# Mutating a nanobody against Vibrio TilS

The target is TilS, the tRNA lysidine(34) synthetase from Vibrio. Its site combines helices, strands and loops, with aromatic, aliphatic and charged side chains.

Target sequence: RAIQTDTALLLPEQLGELTLSTNSEQATIAMPPHPELLRVTFNPEGLSAHPTTRNHSRKLKKLFQEYNVPSWLRRQIPILMYQDQVVAVGDLFVDQAFSGQDCELIWRKSL

Starting nanobody: DVQLQESGGGSVQAGGSLTLSCTASGLDFSHYNNGWYRQAPGKERELIATILRLGITLYKDSVQGRFIITRDNTGDNTKSTVTLQMNRLKPEDTAVYYCNTLNTLSLENTWGQGTRVTVSS

Numbering is sequential along each chain, and mutations always refer to the binder. Nothing was measured in a lab: every structure and outcome was computed. Each trial was built on and compared with the incumbent, the best design so far.

## Trial 1: Arg53His/Asn109Thr

Arg53His/Asn109Thr was predicted to perform far worse than the starting design. Arg53 in CDR2 had hydrogen-bonded to target Asp91's backbone, and Asn109 in CDR3 to target Asn68. The variant had no reliable pose, so neither mutation could be singled out.

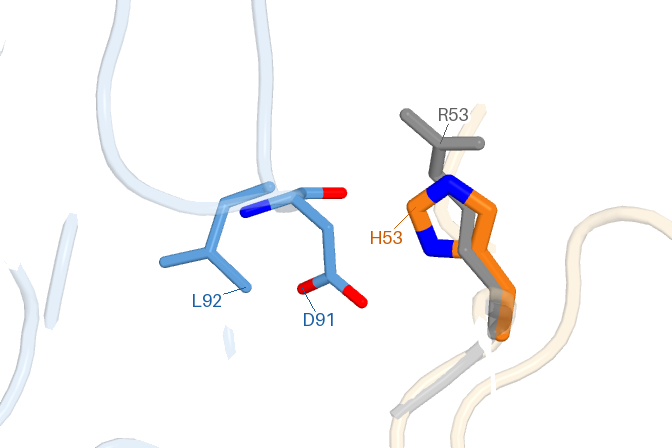
Arg53His overlaid on the earlier pose near target Asp91 and Leu92, with the old side chain gray, the new orange and target residues blue. Only one of the repeated predictions is pictured each time, with dashes for its possible hydrogen bonds; the text follows the consensus of the predictions, so the two can differ.

## Trial 2: Asn100Gly/Leu102Arg

Introducing Asn100Gly/Leu102Arg lowered predicted binding sharply. In CDR3, Asn100 had hydrogen-bonded to target Asn68, while Leu102 lay against target Tyr67. Removing a polar side chain and charging a hydrophobic one may both have hurt, but the pose was too uncertain to tell.

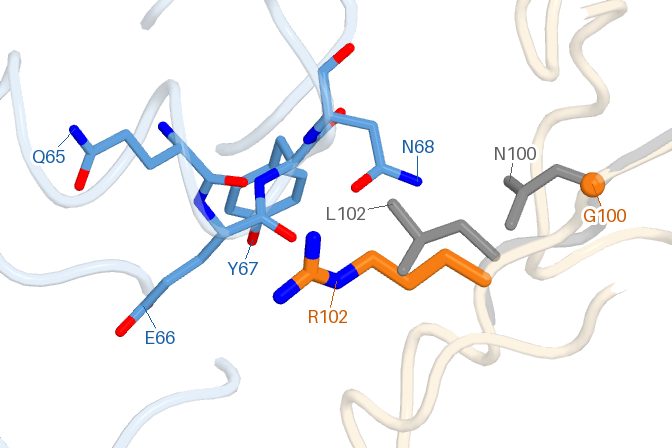
Asn100Gly/Leu102Arg overlaid on the earlier pose near target Tyr67 and Asn68.

## Trial 3: Arg53Ser/Ile56Thr

The Arg53Ser/Ile56Thr variant showed much poorer modelled binding. Ile56 in CDR2 had rested on target Trp107, Arg108 and Lys109. Thr56 added hydrogen bonds to target Asp91 and Trp107, but Ser53 hardly reached Asp91, and binder Leu54 lost its backbone bond there. The new bonds apparently did not compensate.

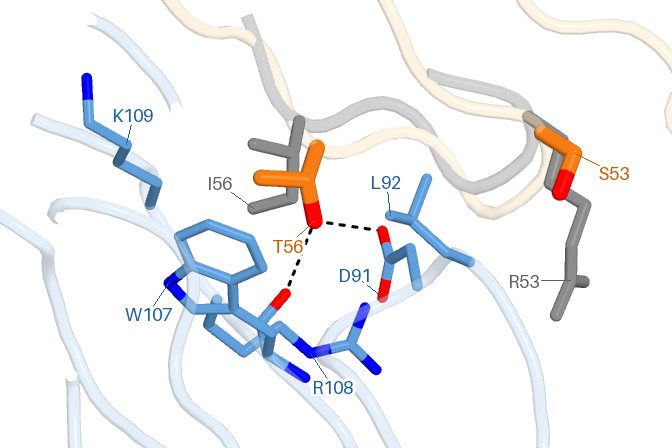
Arg53Ser/Ile56Thr near target Asp91, Trp107 and Lys109.

## Trial 4: Ile56Phe/Leu58Ile

Predicted affinity for Ile56Phe/Leu58Ile was severely compromised. Both original CDR2 residues had contacted target Trp107, with Leu58 also touching target Leu73. No dependable pose emerged, though extra bulk or altered branching could have spoiled the fit.

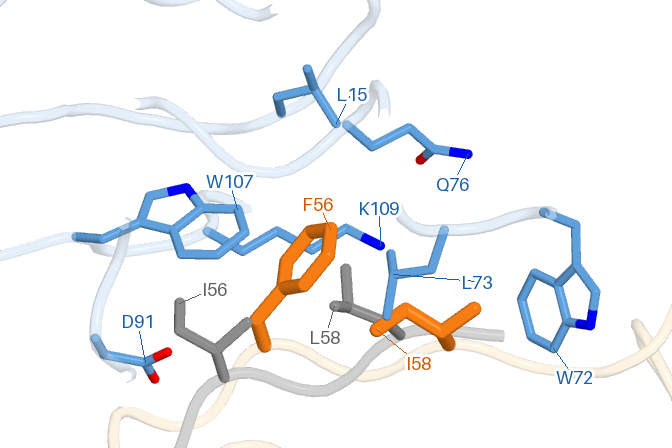
Ile56Phe/Leu58Ile near target Leu73 and Trp107.

## Trial 5: Leu52Met/Leu54Arg/Ile56Val

Leu52Met/Leu54Arg/Ile56Val was flagged as a possible affinity gain and became the incumbent. In CDR2, flexible Met52 kept leucine's contacts with target Asp91 and Leu92 and also reached Trp107. Binder Arg54 traded contact with Asp91 for a salt bridge to target Glu104, while the smaller Val56 stayed on target Trp107 and Lys109. Charge pairing and closer packing were both plausible contributors.

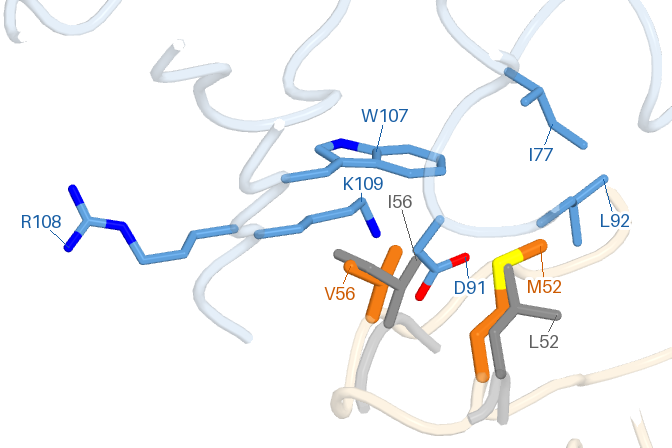
Leu52Met and Ile56Val near target Asp91, Leu92 and Trp107.

## Trial 6: Tyr59His/Asn100Leu

Tyr59His/Asn100Leu performed worse than the incumbent in the prediction. Position 59 in CDR2 only grazed the target either way. Leu100 lay against target Asn68 but could not reproduce asparagine's hydrogen bond, and binder Leu102 lost contact with Asn68, so the cost may have arisen there.

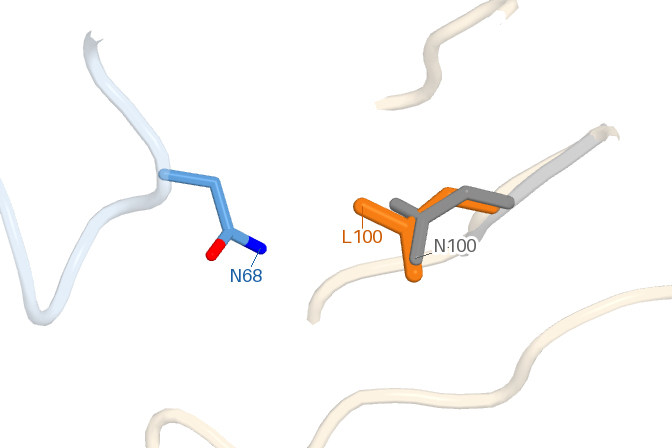
Asn100Leu beside target Asn68.

## Trial 7: Arg53Gly/Leu102Asp

Introducing Arg53Gly/Leu102Asp greatly reduced expected binding. Arg53 had only brushed target Asp91 in this incumbent, while Leu102 covered target Tyr67 and Asn68. Glycine can loosen a loop and aspartate is costly to bury, but without a trustworthy pose these remained guesses.

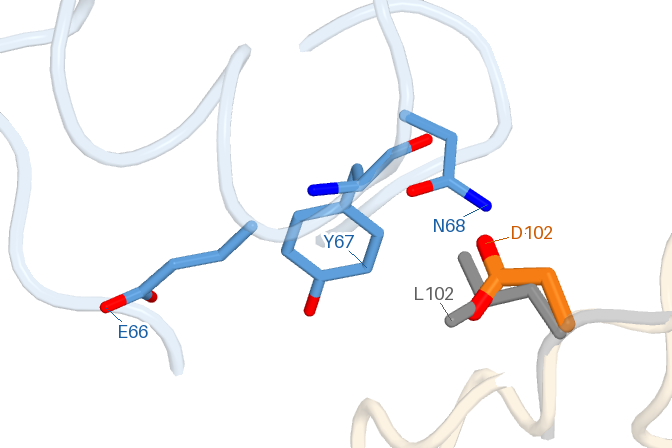
Leu102Asp overlaid on the earlier pose near target Tyr67 and Asn68.

## Trial 8: Met52Phe/Val56Thr/Thr57Ile

The Met52Phe/Val56Thr/Thr57Ile variant showed poorer predicted binding. Phe52 reached target Ile77 but left Trp107, and Ile57 lost threonine's backbone bond to target Lys109. Thr56 again hydrogen-bonded to target Asp91 and Trp107, and binder Arg54 gained a salt bridge to Asp91. Burying polar groups costs them their water, which may have offset these bonds.

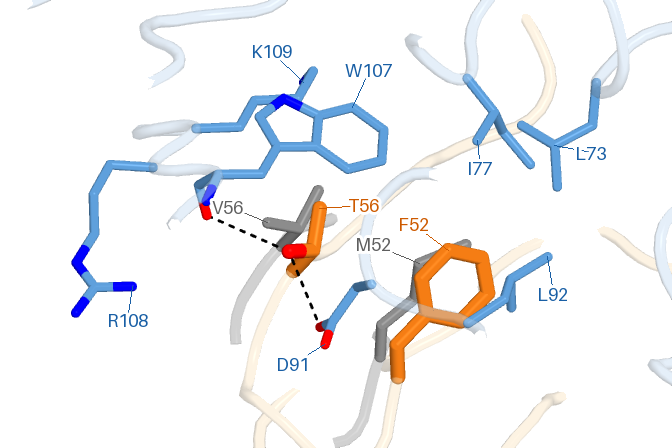
Met52Phe and Val56Thr near target Ile77, Asp91 and Trp107.

## Trial 9: Leu102Phe/Leu107Phe

Modelled affinity for Leu102Phe/Leu107Phe was compromised. Both CDR3 rings kept the leucines' partners: target Tyr67 and Asn68 for position 102, and target Arg54, Glu66 and Tyr67 for position 107. Binder Asn100 lost its hydrogen bond to Asn68, perhaps because the added bulk shifted the loop.

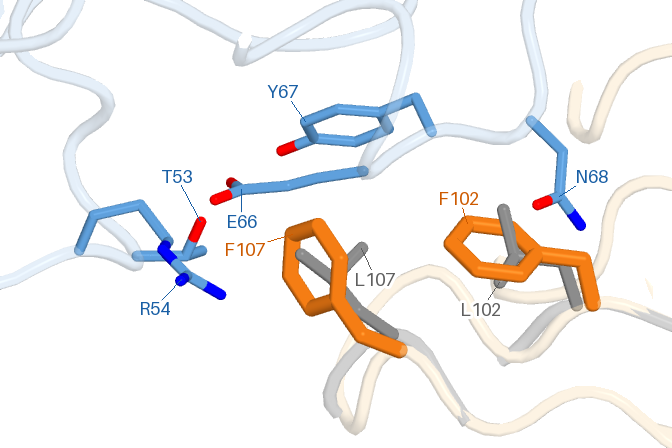
Leu102Phe/Leu107Phe near target Arg54, Tyr67 and Asn68.

## Trial 10: Asn33Ile/Thr104Val

Asn33Ile/Thr104Val registered as a possible affinity gain and became the incumbent. In CDR1, Ile33 settled against target Leu92, which asparagine had scarcely touched. Val104 in CDR3 stayed peripheral, near target Tyr67 and Leu92. Binder Arg53 gained a backbone bond to target Asp91, while Thr57 lost its bond to target Lys109. Better hydrophobic cover of Leu92 was a reasonable explanation, though neither mutation was tried alone.

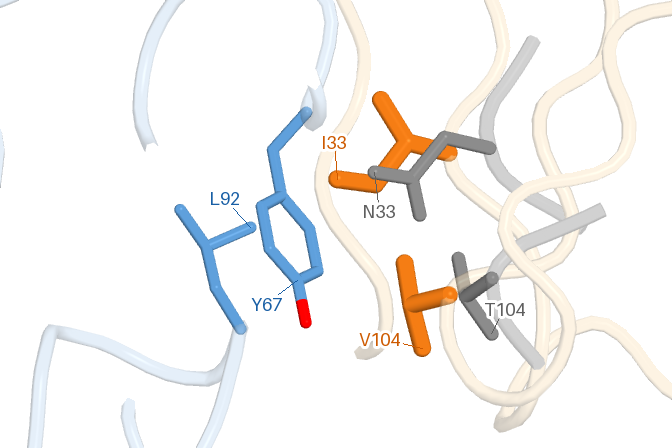
Asn33Ile/Thr104Val near target Tyr67 and Leu92.

## Trial 11: Val56Phe/Leu102Tyr/Leu107Ser

Val56Phe/Leu102Tyr/Leu107Ser was computed to perform far worse than the incumbent. Val56 had sat on target Trp107 and Arg108, and both leucines on target Tyr67. With two side chains enlarged and one trimmed, no credible pose remained, as in the earlier trial containing Phe56.

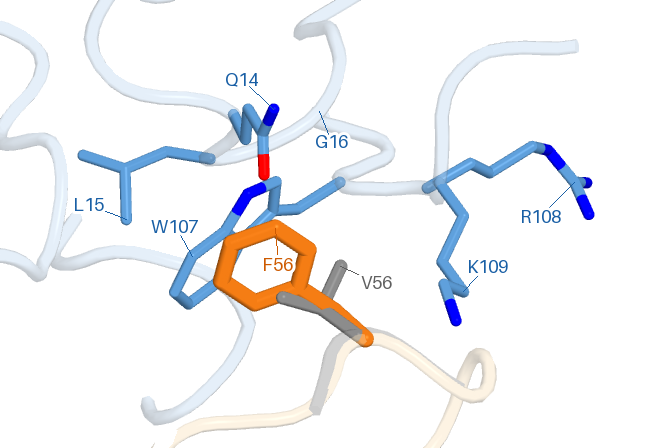
Val56Phe overlaid on the earlier pose near target Trp107 and Arg108.

## Trial 12: Arg53Tyr/Leu102Ile

Introducing Arg53Tyr/Leu102Ile lowered predicted binding substantially. Tyr53 kept its own backbone bond to target Asp91 but lost arginine's bond to that residue's backbone. Ile102 held target Tyr67 but lost Asn68. These modest changes did not fully explain so large a drop.

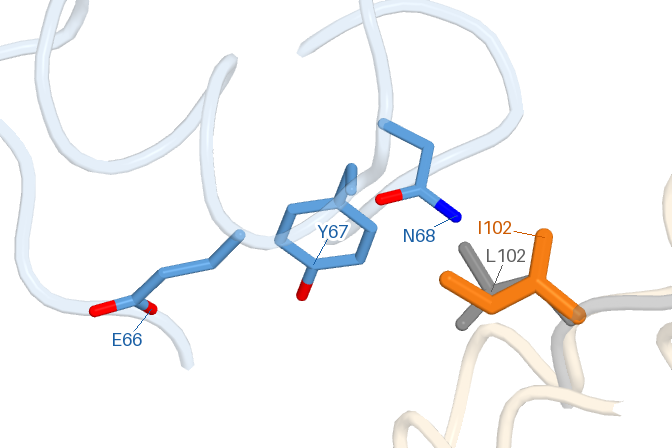
Leu102Ile near target Tyr67 and Asn68.

## Trial 13: Tyr59Leu/Leu107Asp

The Tyr59Leu/Leu107Asp variant showed essentially unchanged modelled binding, so the incumbent stayed. Position 59 remained marginal. Where leucine had packed, Asp107 formed a salt bridge with target Arg54 and hydrogen bonds with target Thr53 and Tyr67. Binder Asn100 and Leu102 lost their contacts with target Asn68, so gains and losses may have cancelled.

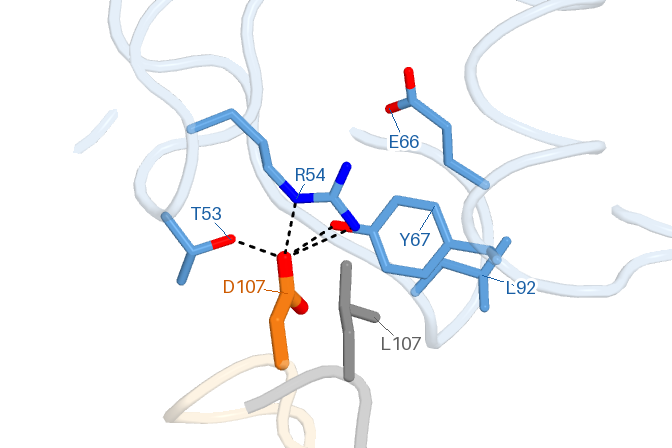
Leu107Asp near target Thr53, Arg54 and Tyr67.

## Trial 14: Met52Leu/Arg54Leu/Val56Ile

Expected affinity for Met52Leu/Arg54Leu/Val56Ile, which reversed trial 5, was compromised. Leu52 lost target Trp107, and Leu54 returned to target Asp91, giving up the Glu104 salt bridge. Ile56 added contact with target Lys109. This supported the Met52/Arg54/Val56 set without isolating any member.

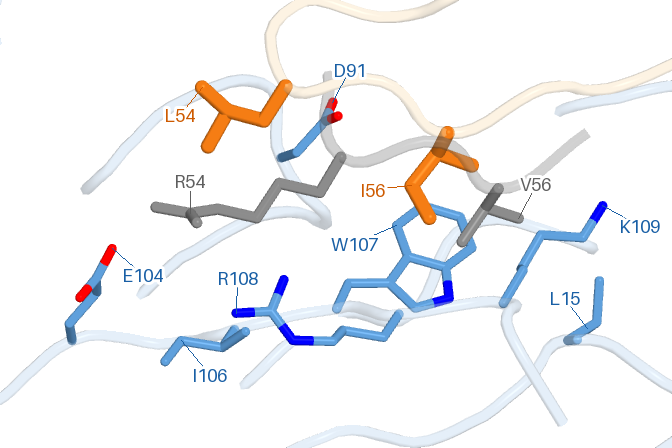
Arg54Leu and Val56Ile near target Asp91, Glu104 and Trp107.

## Trial 15: Gly55Tyr/Leu105Ala

Gly55Tyr/Leu105Ala was flagged as a possible affinity loss. Gly55 in CDR2 had skimmed target Lys109, and Tyr55 found no stable partner. Position 105 in CDR3 hardly touched target Thr53 either way. The contacts did not explain the result, though the loop may have needed glycine's flexibility.

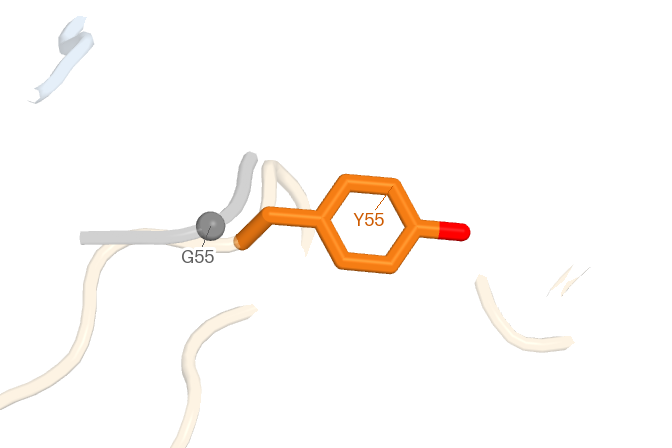
Gly55Tyr, with no target residue close enough to draw.

## Trial 16: Thr50Val/Leu58Tyr/Leu107Ile

Thr50Val/Leu58Tyr/Leu107Ile was predicted to perform far worse than the incumbent. Position 50 in CDR2 stayed marginal beside target Leu73. Tyr58 kept leucine's partners and added a hydrogen bond to target Gln76's backbone, while Ile107 exchanged target Arg54 for Glu66. Binder Leu47, Met52 and Asn100 all lost interactions, suggesting a wider disturbance.

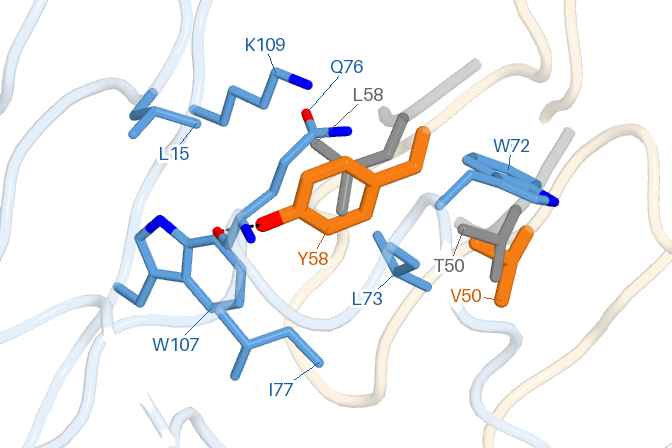
Thr50Val and Leu58Tyr near target Leu73, Gln76 and Trp107.

## Trial 17: Thr57Glu/Tyr59Ala

Introducing Thr57Glu/Tyr59Ala left predicted binding about level, and the incumbent stayed. Glu57 turned a faint contact with target Lys109 into a salt bridge, while Ala59, like tyrosine, only grazed target Trp72. The bridge may have been too exposed to water to add much.

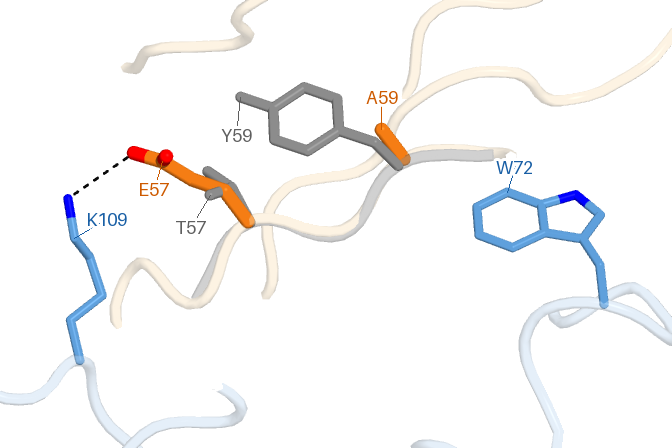
Thr57Glu/Tyr59Ala near target Trp72 and Lys109.

## The best design

The trial 10 design, carrying Asn33Ile/Leu52Met/Leu54Arg/Ile56Val/Thr104Val, was predicted to bind far better than the start, with a confidently modelled interface.

Final sequence: DVQLQESGGGSVQAGGSLTLSCTASGLDFSHYINGWYRQAPGKERELIATIMRRGVTLYKDSVQGRFIITRDNTGDNTKSTVTLQMNRLKPEDTAVYYCNTLNVLSLENTWGQGTRVTVSS

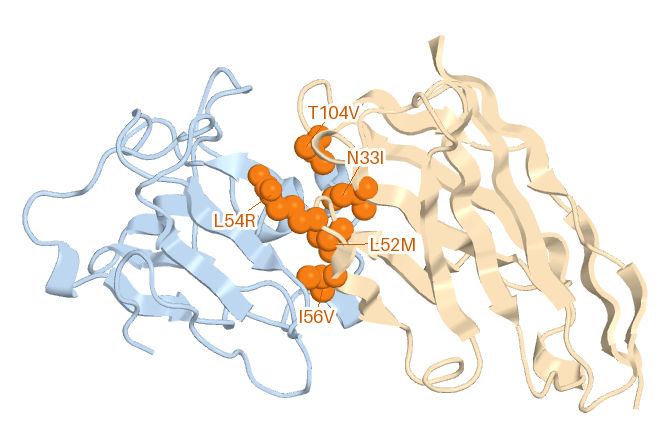
The final complex, with the target pale blue, the binder pale orange and mutated side chains as orange spheres.

## What this target wants

The predictions favored aliphatic side chains on the target's hydrophobic surfaces: binder Ile33 on Leu92, Met52, Val56 and Leu58 around Trp107, and Leu102 on Tyr67. Framework residues Leu47 and Lys60, never varied, covered target Trp72.

The favored polar contacts were binder Arg53 with target Asp91, binder Arg54 with target Glu104, and binder Asn100 and Asn109 with target Asn68. Binder position 107 accommodated leucine or aspartate beside target Arg54, position 57 accepted glutamate, and position 59 tolerated leucine or alanine.

The predictions disfavored every variant that replaced Arg53 or Leu102, put threonine at 56, or placed an aromatic ring at 52, 55, 56, 58 or 107. Mutations always came in groups, so these are patterns rather than verdicts on single residues. Extra hydrogen bonds or salt bridges did not reliably improve predicted binding.